Nanobody variants against the aggrecan Link domain

The target is the Link domain of bovine aggrecan core protein.

Target sequence: EVFYATSPEKFTFQEAANECRRLGARLATTGQLYLAWQGGMDMCSAGWLADRSVRYPISKARPNCGGNLLGVRTVYLHANQTGYPDPSSRYDAICYT

Starting nanobody, numbered sequentially along the chain: EVQLVESGGGLVQPGGSLTLSCAASGFTLSNYIMAWYRQAPGKKRELVAYIFPNGRTIYMKSVKGRFTISRDNAKNSVYLQMNSLRAEDTAVYYCAAYDSEDNRYYWGQGTLVTVSS

Folding the sequences together gives this model.
């Protein structure tokens, strides 16, 4: 089961892993997020995954989320972004139980 | 205008019980992920419990089995039943709502719970 954890400050990668563990879970894999997305999950907030990527699932197309495209998306805001941000960057945590 | 108003905080002895309430206005909470967070002095605000639109709940490990989050859609309210309270549960408790359509989090102003003998 996939769910988001958040805080006002968001999480570094290590903090996200720790937060999932604190909630009795672990960071989700990309495949687990993809299955949740196929089941209808739609969250316009990027979160850490176990492979150190940052992604978000879009089931409802809109310009400000995923560039009007469906799927498990990542954000490329700058030419040098690869979807694997520096681990000290802050995002939500995507957890799996 | 979206508002979340917490109530029910107070002073309680260790081992005691307390029920927190969160009344929502300006939206229908049944479509939202609702949560309780808490913040002790000098600490970061931390998630205590979630309740999802489908009724599923997630609890932090230290409160699992002692706290119960619930939702009453007819009263547009969320509750946190806190049993077997401990000194480490002392904190300001905040109600929160996540709107995935607008990618927005809404927060209440908090209610203080003090567990002390």
């Amino acid at each position: 089961e996939v769910f988001y954890a958040t805080s006002p400050e968001k999480f570094t990668f290590q903090e996200a892993a720790n937060e999932c563990r604190r909630l009795g879970a672990r960071l989700a894999t990309t495949g687990q997020l993809y299955l949740a997305w196929q089941g209808g999950m739609d969250m316009c907030s990027a979160g850490w995954l176990a492979d150190r990527s940052v992604r978000y699932p879009i089931s409802k197309a809109r310009p400000n989320c995923g560039g009007n495209l469906l799927g498990v998306r990542t954000v490329y805001l700058h030419a040098n972004q690869t979807g694997y941000p520096d681990p000290s960057s802050r995002y939500d945590a995507i957890c799996y139980t | 205008e979206v508002q979340l108003v917490e109530s029910g905080g107070g002073l309680v002895q260790p081992g005691g019980s307390l029920t927190l309430s969160c009344a929502a206005s300006g939206f229908t909470l049944s479509n939202y992920i609702m949560a309780w967070y808490r913040q002790a002095p000098g600490k970061k605000r931390e998630l205590v419990a979630y309740i999802f639109p489908n009724g599923r709940t997630i609890y932090m490990k230290s409160v699992k089995g002692r706290f119960t989050i619930s939702r009453d859609n007819a009263k547009n309210s969320v509750y946190l039943q806190m049993n077997s309270l401990r000194a480490e549960d002392t904190a300001v408790y905040y109600c929160a709502a996540y709107d995935s359509e607008d990618n927005r989090y809404y927060w209440g102003q908090g209610t203080l719970v003090t567990v002390s003998s």

Nothing here has been assayed, and all structures and effects on binding are a model's predictions.

The first step is Tyr105Trp in the binder's CDR3, and its predicted hold on the target is neither firmer nor looser than that of the starting design. Both rings lie against target Thr6, so the larger indole finds no additional partner. Binder Arg56 and Ser100 pick up hydrogen bonds without apparent benefit. The starting design remains the parent sequence, the best so far and the base for the next mutation.

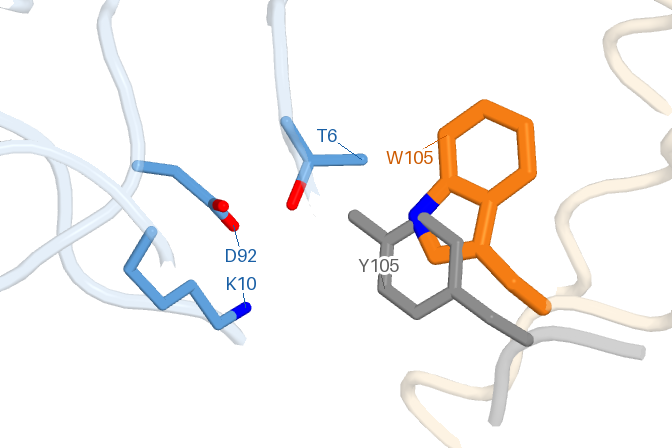
Tyr105Trp, with the old side chain in gray, the new one in orange, and target Thr6, Lys10 and Asp92 in blue. In every panel, a dashed line is a polar contact in that particular model; a bond that most other predictions lack is treated as absent in the text.

If Ser100Asp and Glu101Tyr are made together in CDR3, binding is likely to be far poorer. In the parent sequence, Ser100 touches target Met43 and Glu101 forms a salt bridge with target Lys60. The variant cannot be placed reliably on the target. Moving the negative charge and adding a bulky ring may disrupt the loop's fit, but neither mutation can be blamed alone.

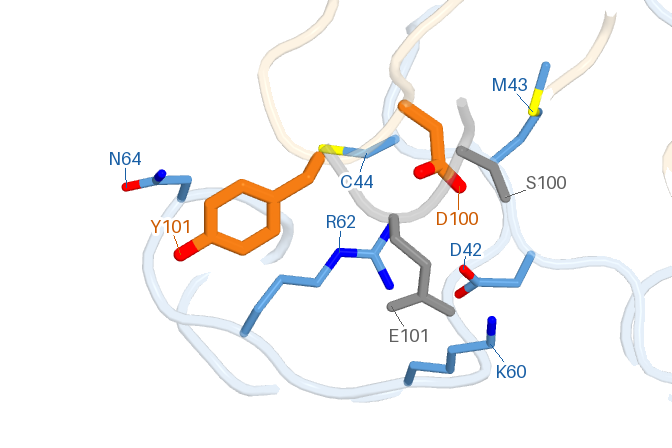
Ser100Asp and Glu101Tyr with target Asp42, Met43, Lys60 and Arg62.

Once Arg56Asn is introduced in CDR2, the nanobody probably becomes a weaker binder, though the prediction is uncertain. Arginine lies along target Glu1 and pairs with its charge, whereas the short, neutral asparagine offers it only a hydrogen bond. Binder Phe52 gains contact with that glutamate, but binder Glu101 loses its bridge to target Lys60. The lost charge pairing may account for a decline, and Arg56 stays.

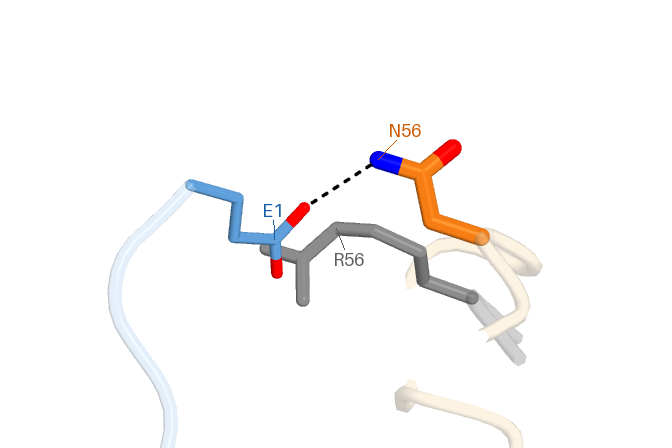
Arg56Asn beside target Glu1.

With Asn103Met in CDR3, the binder is expected to track the parent sequence closely. Asparagine rests against target Cys44 and Ser45, while methionine keeps only the cysteine contact. Elsewhere, binder Arg56 gains contact with target Phe3 as binder Tyr50 loses it, and binder Glu101 comes near the like charge of target Asp42. These shifts may cancel out, and the mutation is not kept.

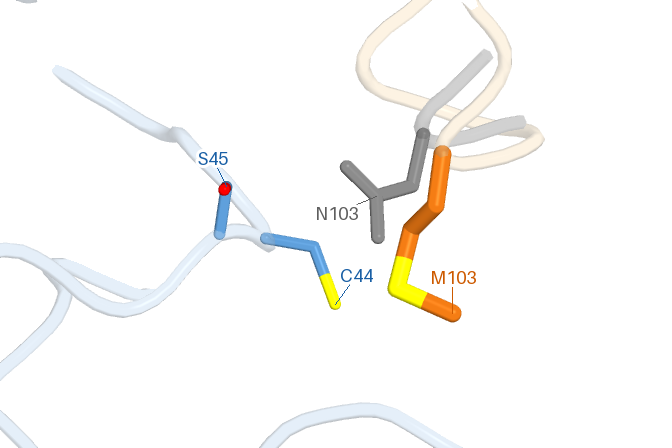
Asn103Met with target Cys44 and Ser45.

Ile58Thr in CDR2 is predicted to be a large setback. Isoleucine sits against the ring of target Phe3, and with threonine the model finds no dependable binding arrangement. Both side chains are beta-branched, but threonine is smaller and carries a hydroxyl, which suggests that this spot needs nonpolar bulk.

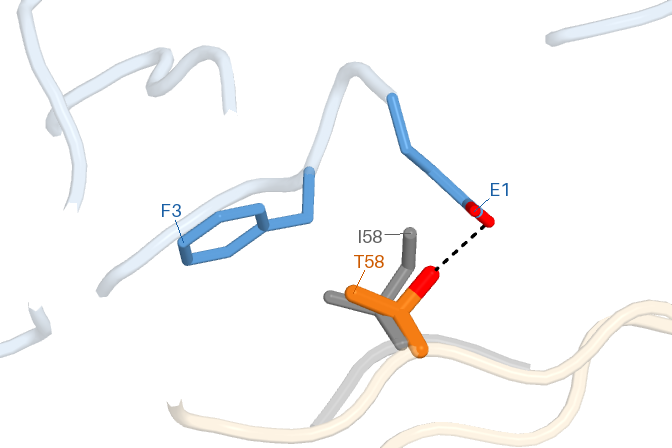
Ile58Thr with target Glu1 and Phe3, the old binder superimposed on the new pose.

Judged against the parent sequence, the Tyr105Phe variant has a firmer predicted hold on the target. The CDR3 ring stays on target Thr6 without its hydroxyl. Binder Arg56 gains a hydrogen bond to target Thr97, while binder Tyr50 loses its packing against target Tyr4. Phenylalanine may be easier to bury here than tyrosine or tryptophan, which both carry a polar group, although the contacts do not settle this. The variant becomes the parent sequence.

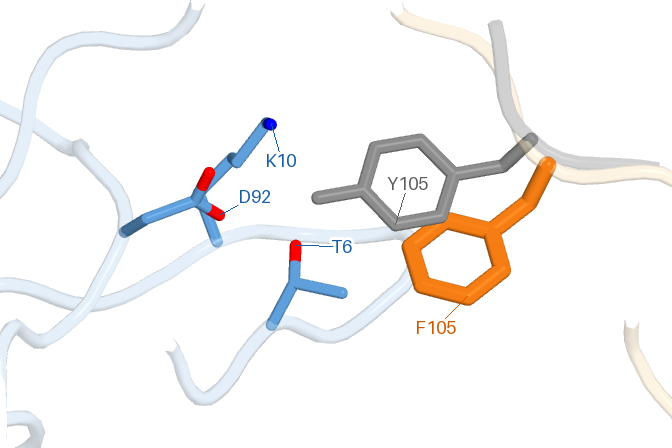
Tyr105Phe with target Thr6, Lys10 and Asp92.

If Phe52Tyr is made in CDR2, binding is expected to be poorer. The ring gives up its contact with target Phe3 for a hydrogen bond to the backbone of target Tyr4. Binder Tyr50, which held that backbone before, switches to the backbone of target Thr6, and binder Tyr98 leaves target Met43. The new bond thus seems only to replace an existing one, at the cost of nonpolar contact. The parent sequence is unchanged.

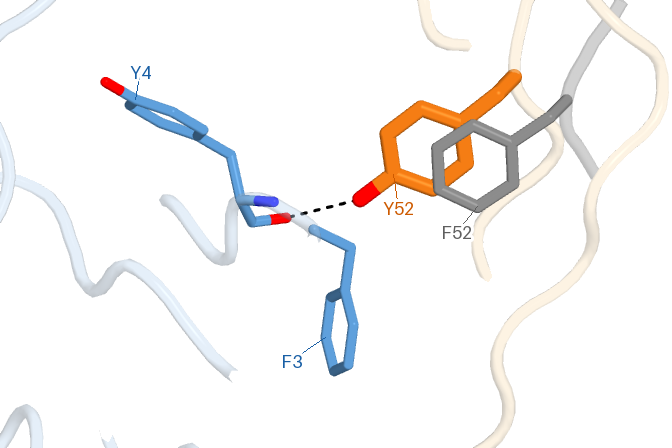
Phe52Tyr with target Phe3 and Tyr4.

Once Tyr50Ser and Arg56Val are both introduced in CDR2, the nanobody is modelled as a weaker binder. Tyr50 had bonded to the backbone of target Tyr4, and Arg56 had made a salt bridge with target Glu1 and a hydrogen bond to target Thr97. Neither replacement keeps a stable contact, probably because both are too short to reach. This step cannot divide the loss between them.

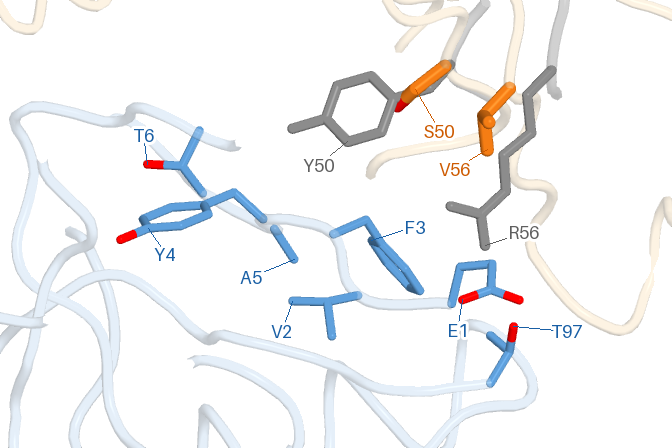
Tyr50Ser and Arg56Val with target Glu1 through Thr6 and Thr97.

With Asn103Leu and Phe105Asp in CDR3, the binder is predicted to fall far short of the parent sequence. Asn103 had touched target Cys44 and Ser45 and bonded to the cysteine's backbone, while Phe105 had covered target Thr6. No trustworthy complex emerges for the variant. Losing the amide could be costly, as could putting a charge where a ring used to pack.

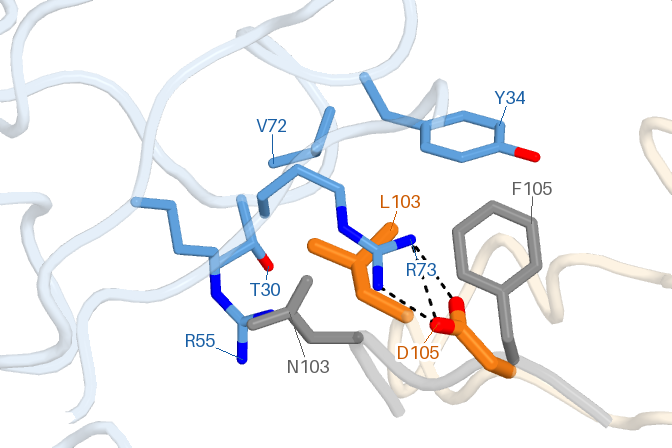
Asn103Leu and Phe105Asp with target Thr30, Tyr34, Arg55, Val72 and Arg73, the old binder superimposed on the new pose.

Asn103Val alone is likely a large setback, and its predicted placement is too uncertain to show new contacts. Valine's side chain cannot reproduce the hydrogen bond to the backbone of target Cys44. However, methionine is also nonpolar and is tolerated in the starting design, so valine's branching close to the main chain may matter more than the lost polarity. Asn103 stays.

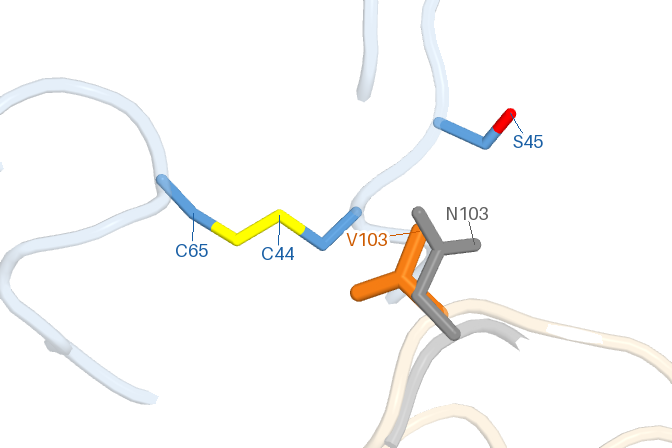
Asn103Val with target Cys44, Ser45 and Cys65.

Compared with the parent sequence, the Arg56Phe variant has a firmer computed hold. The CDR2 position loses its salt bridge to target Glu1 and its hydrogen bond to target Thr97, but the ring lies against both residues and also reaches target Phe3. Nearby, binder Tyr50 gains contact with target Ala5, and binder Phe52 with target Tyr4. Taken with the asparagine result, this suggests that a large packing surface matters more here than charge. Phe56 joins Phe105 in the parent sequence.

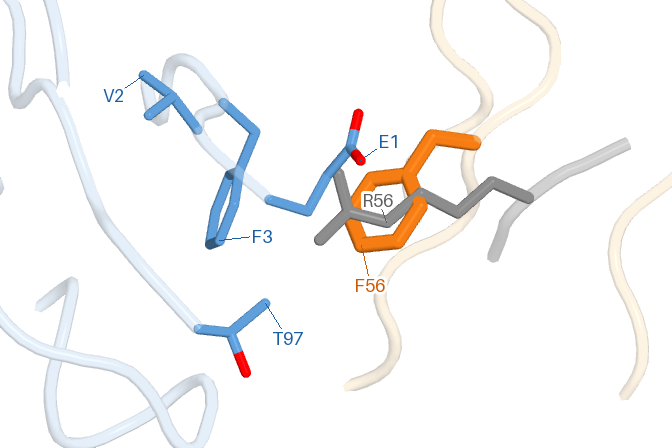
Arg56Phe with target Glu1, Val2, Phe3 and Thr97.

If Ser100Phe is made in CDR3, predicted binding is far poorer. Serine touches target Met43, and phenylalanine adds target Tyr4 and Ser45. In CDR2, however, Phe52 loses target Tyr4, Asn54 loses a hydrogen bond to target Glu1, and Phe56 loses target Thr97. The bulky ring may gain its local contacts by shifting the rest of the binder out of place.

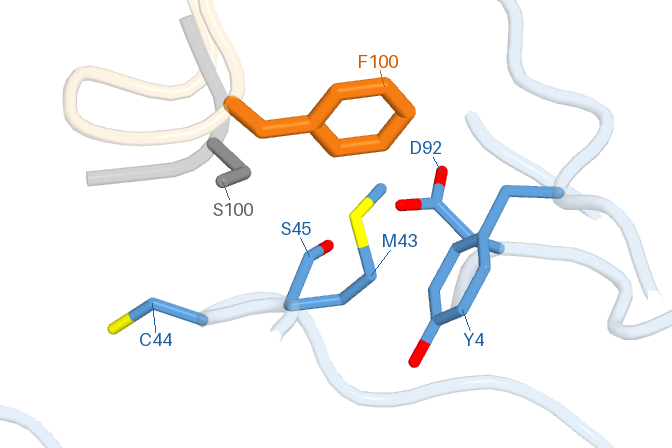
Ser100Phe with target Tyr4, Met43, Cys44 and Ser45.

Once Phe52Tyr and Glu101Asp are introduced together, the nanobody is predicted to bind slightly more tightly. Tyr52 now bonds to the backbone of target Tyr4 while keeping the ring's contacts with target Phe3 and Tyr4. In CDR3, the shorter Asp101 retains the salt bridge that Glu101 now makes with target Arg62, gives up contact with target Cys44, and avoids the like charge of target Asp42. Reduced repulsion may help, and Tyr52 may fit better beside Phe56 than beside Arg56, but neither effect is isolated. Both mutations are carried forward.

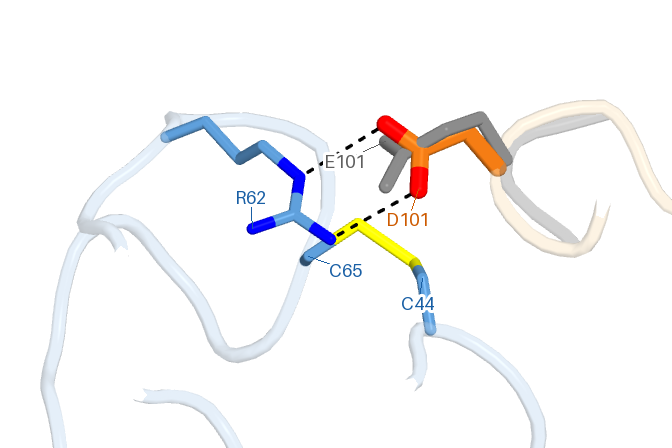
Glu101Asp with target Cys44, Arg62 and Cys65.

With Ile58Val and Phe105Tyr, the binder is expected to underperform the parent sequence by a wide margin. Val58 still touches target Phe3 and Leu23. Tyr105 keeps the ring's contacts with target Thr6, Ser7 and Pro8 and even adds hydrogen bonds, while binder Glu46 loses its salt bridge to target Arg22. These contacts hardly explain so large a drop, though its direction agrees with the earlier steps at both positions.

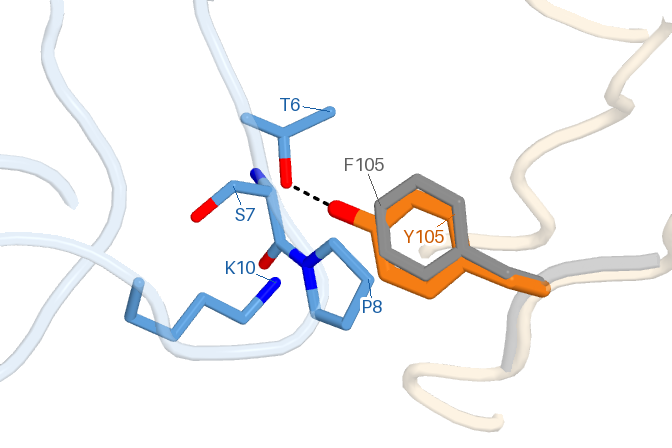
Phe105Tyr with target Thr6, Ser7, Pro8 and Lys10.

Ile33Leu in CDR1 combined with Ser100Asp in CDR3 is a large predicted setback. Ile33 rests on target Met43, whereas leucine only grazes target Thr6. Asp100 keeps serine's contacts with target Met43 and Cys44 and gains a salt bridge to target Arg62, but it also sits near target Asp42. Lost packing, repulsion or both may be responsible, and neither mutation is kept.

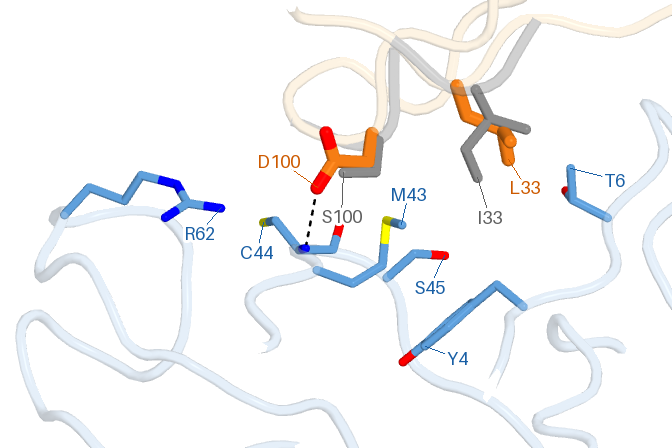
Ile33Leu and Ser100Asp with target Thr6, Met43, Cys44 and Arg62.

The best design of the series carries Phe52Tyr, Arg56Phe, Glu101Asp and Tyr105Phe. It is predicted to bind far better than the starting nanobody, with moderate confidence in the modelled interface.

Final sequence: EVQLVESGGGLVQPGGSLTLSCAASGFTLSNYIMAWYRQAPGKKRELVAYIYPNGFTIYMKSVKGRFTISRDNAKNSVYLQMNSLRAEDTAVYYCAAYDSDDNRFYWGQGTLVTVSS

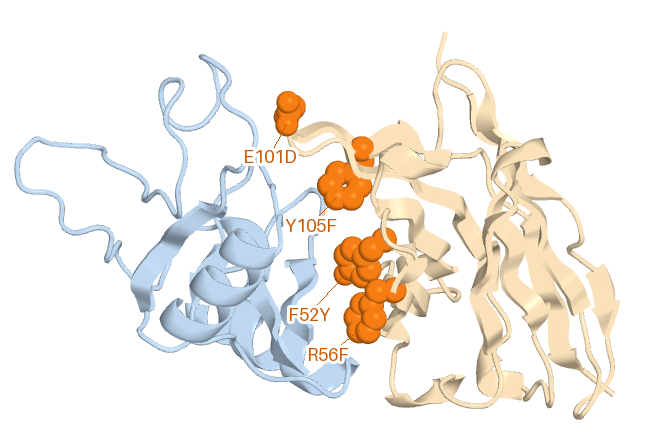
The whole final complex, with the target in pale blue, the binder in pale orange, and the side chains that differ from the start as orange spheres.

The predictions favor a binder that covers the target's N-terminal stretch with aromatic and nonpolar side chains. Binder Tyr52, Phe56 and Ile58 gather around target Phe3, Tyr50 and Tyr52 bond to the target backbone, and Phe105 lies over target Thr6 to Pro8. Tyrosine at 52 is favored only in the company of Phe56 and Asp101. Near target Met43 and Cys44, the preferred binder has Ile33, a small serine at 100, an acid at 101 paired with target Arg62, and asparagine at 103, where methionine also appears tolerable. Framework residues Glu46, Leu47 and Lys61 hold target Arg22, although no step tests them.

The predictions argue against shortening the CDR2 side chains, placing a polar residue at 58, a bulky ring at 100 or valine at 103, and restoring the hydroxyl at 105. Aspartate at 100 or 105 is also suspect, though it appears only alongside other mutations. An added hydrogen bond or salt bridge does not by itself signal better predicted binding, especially when packing is lost elsewhere.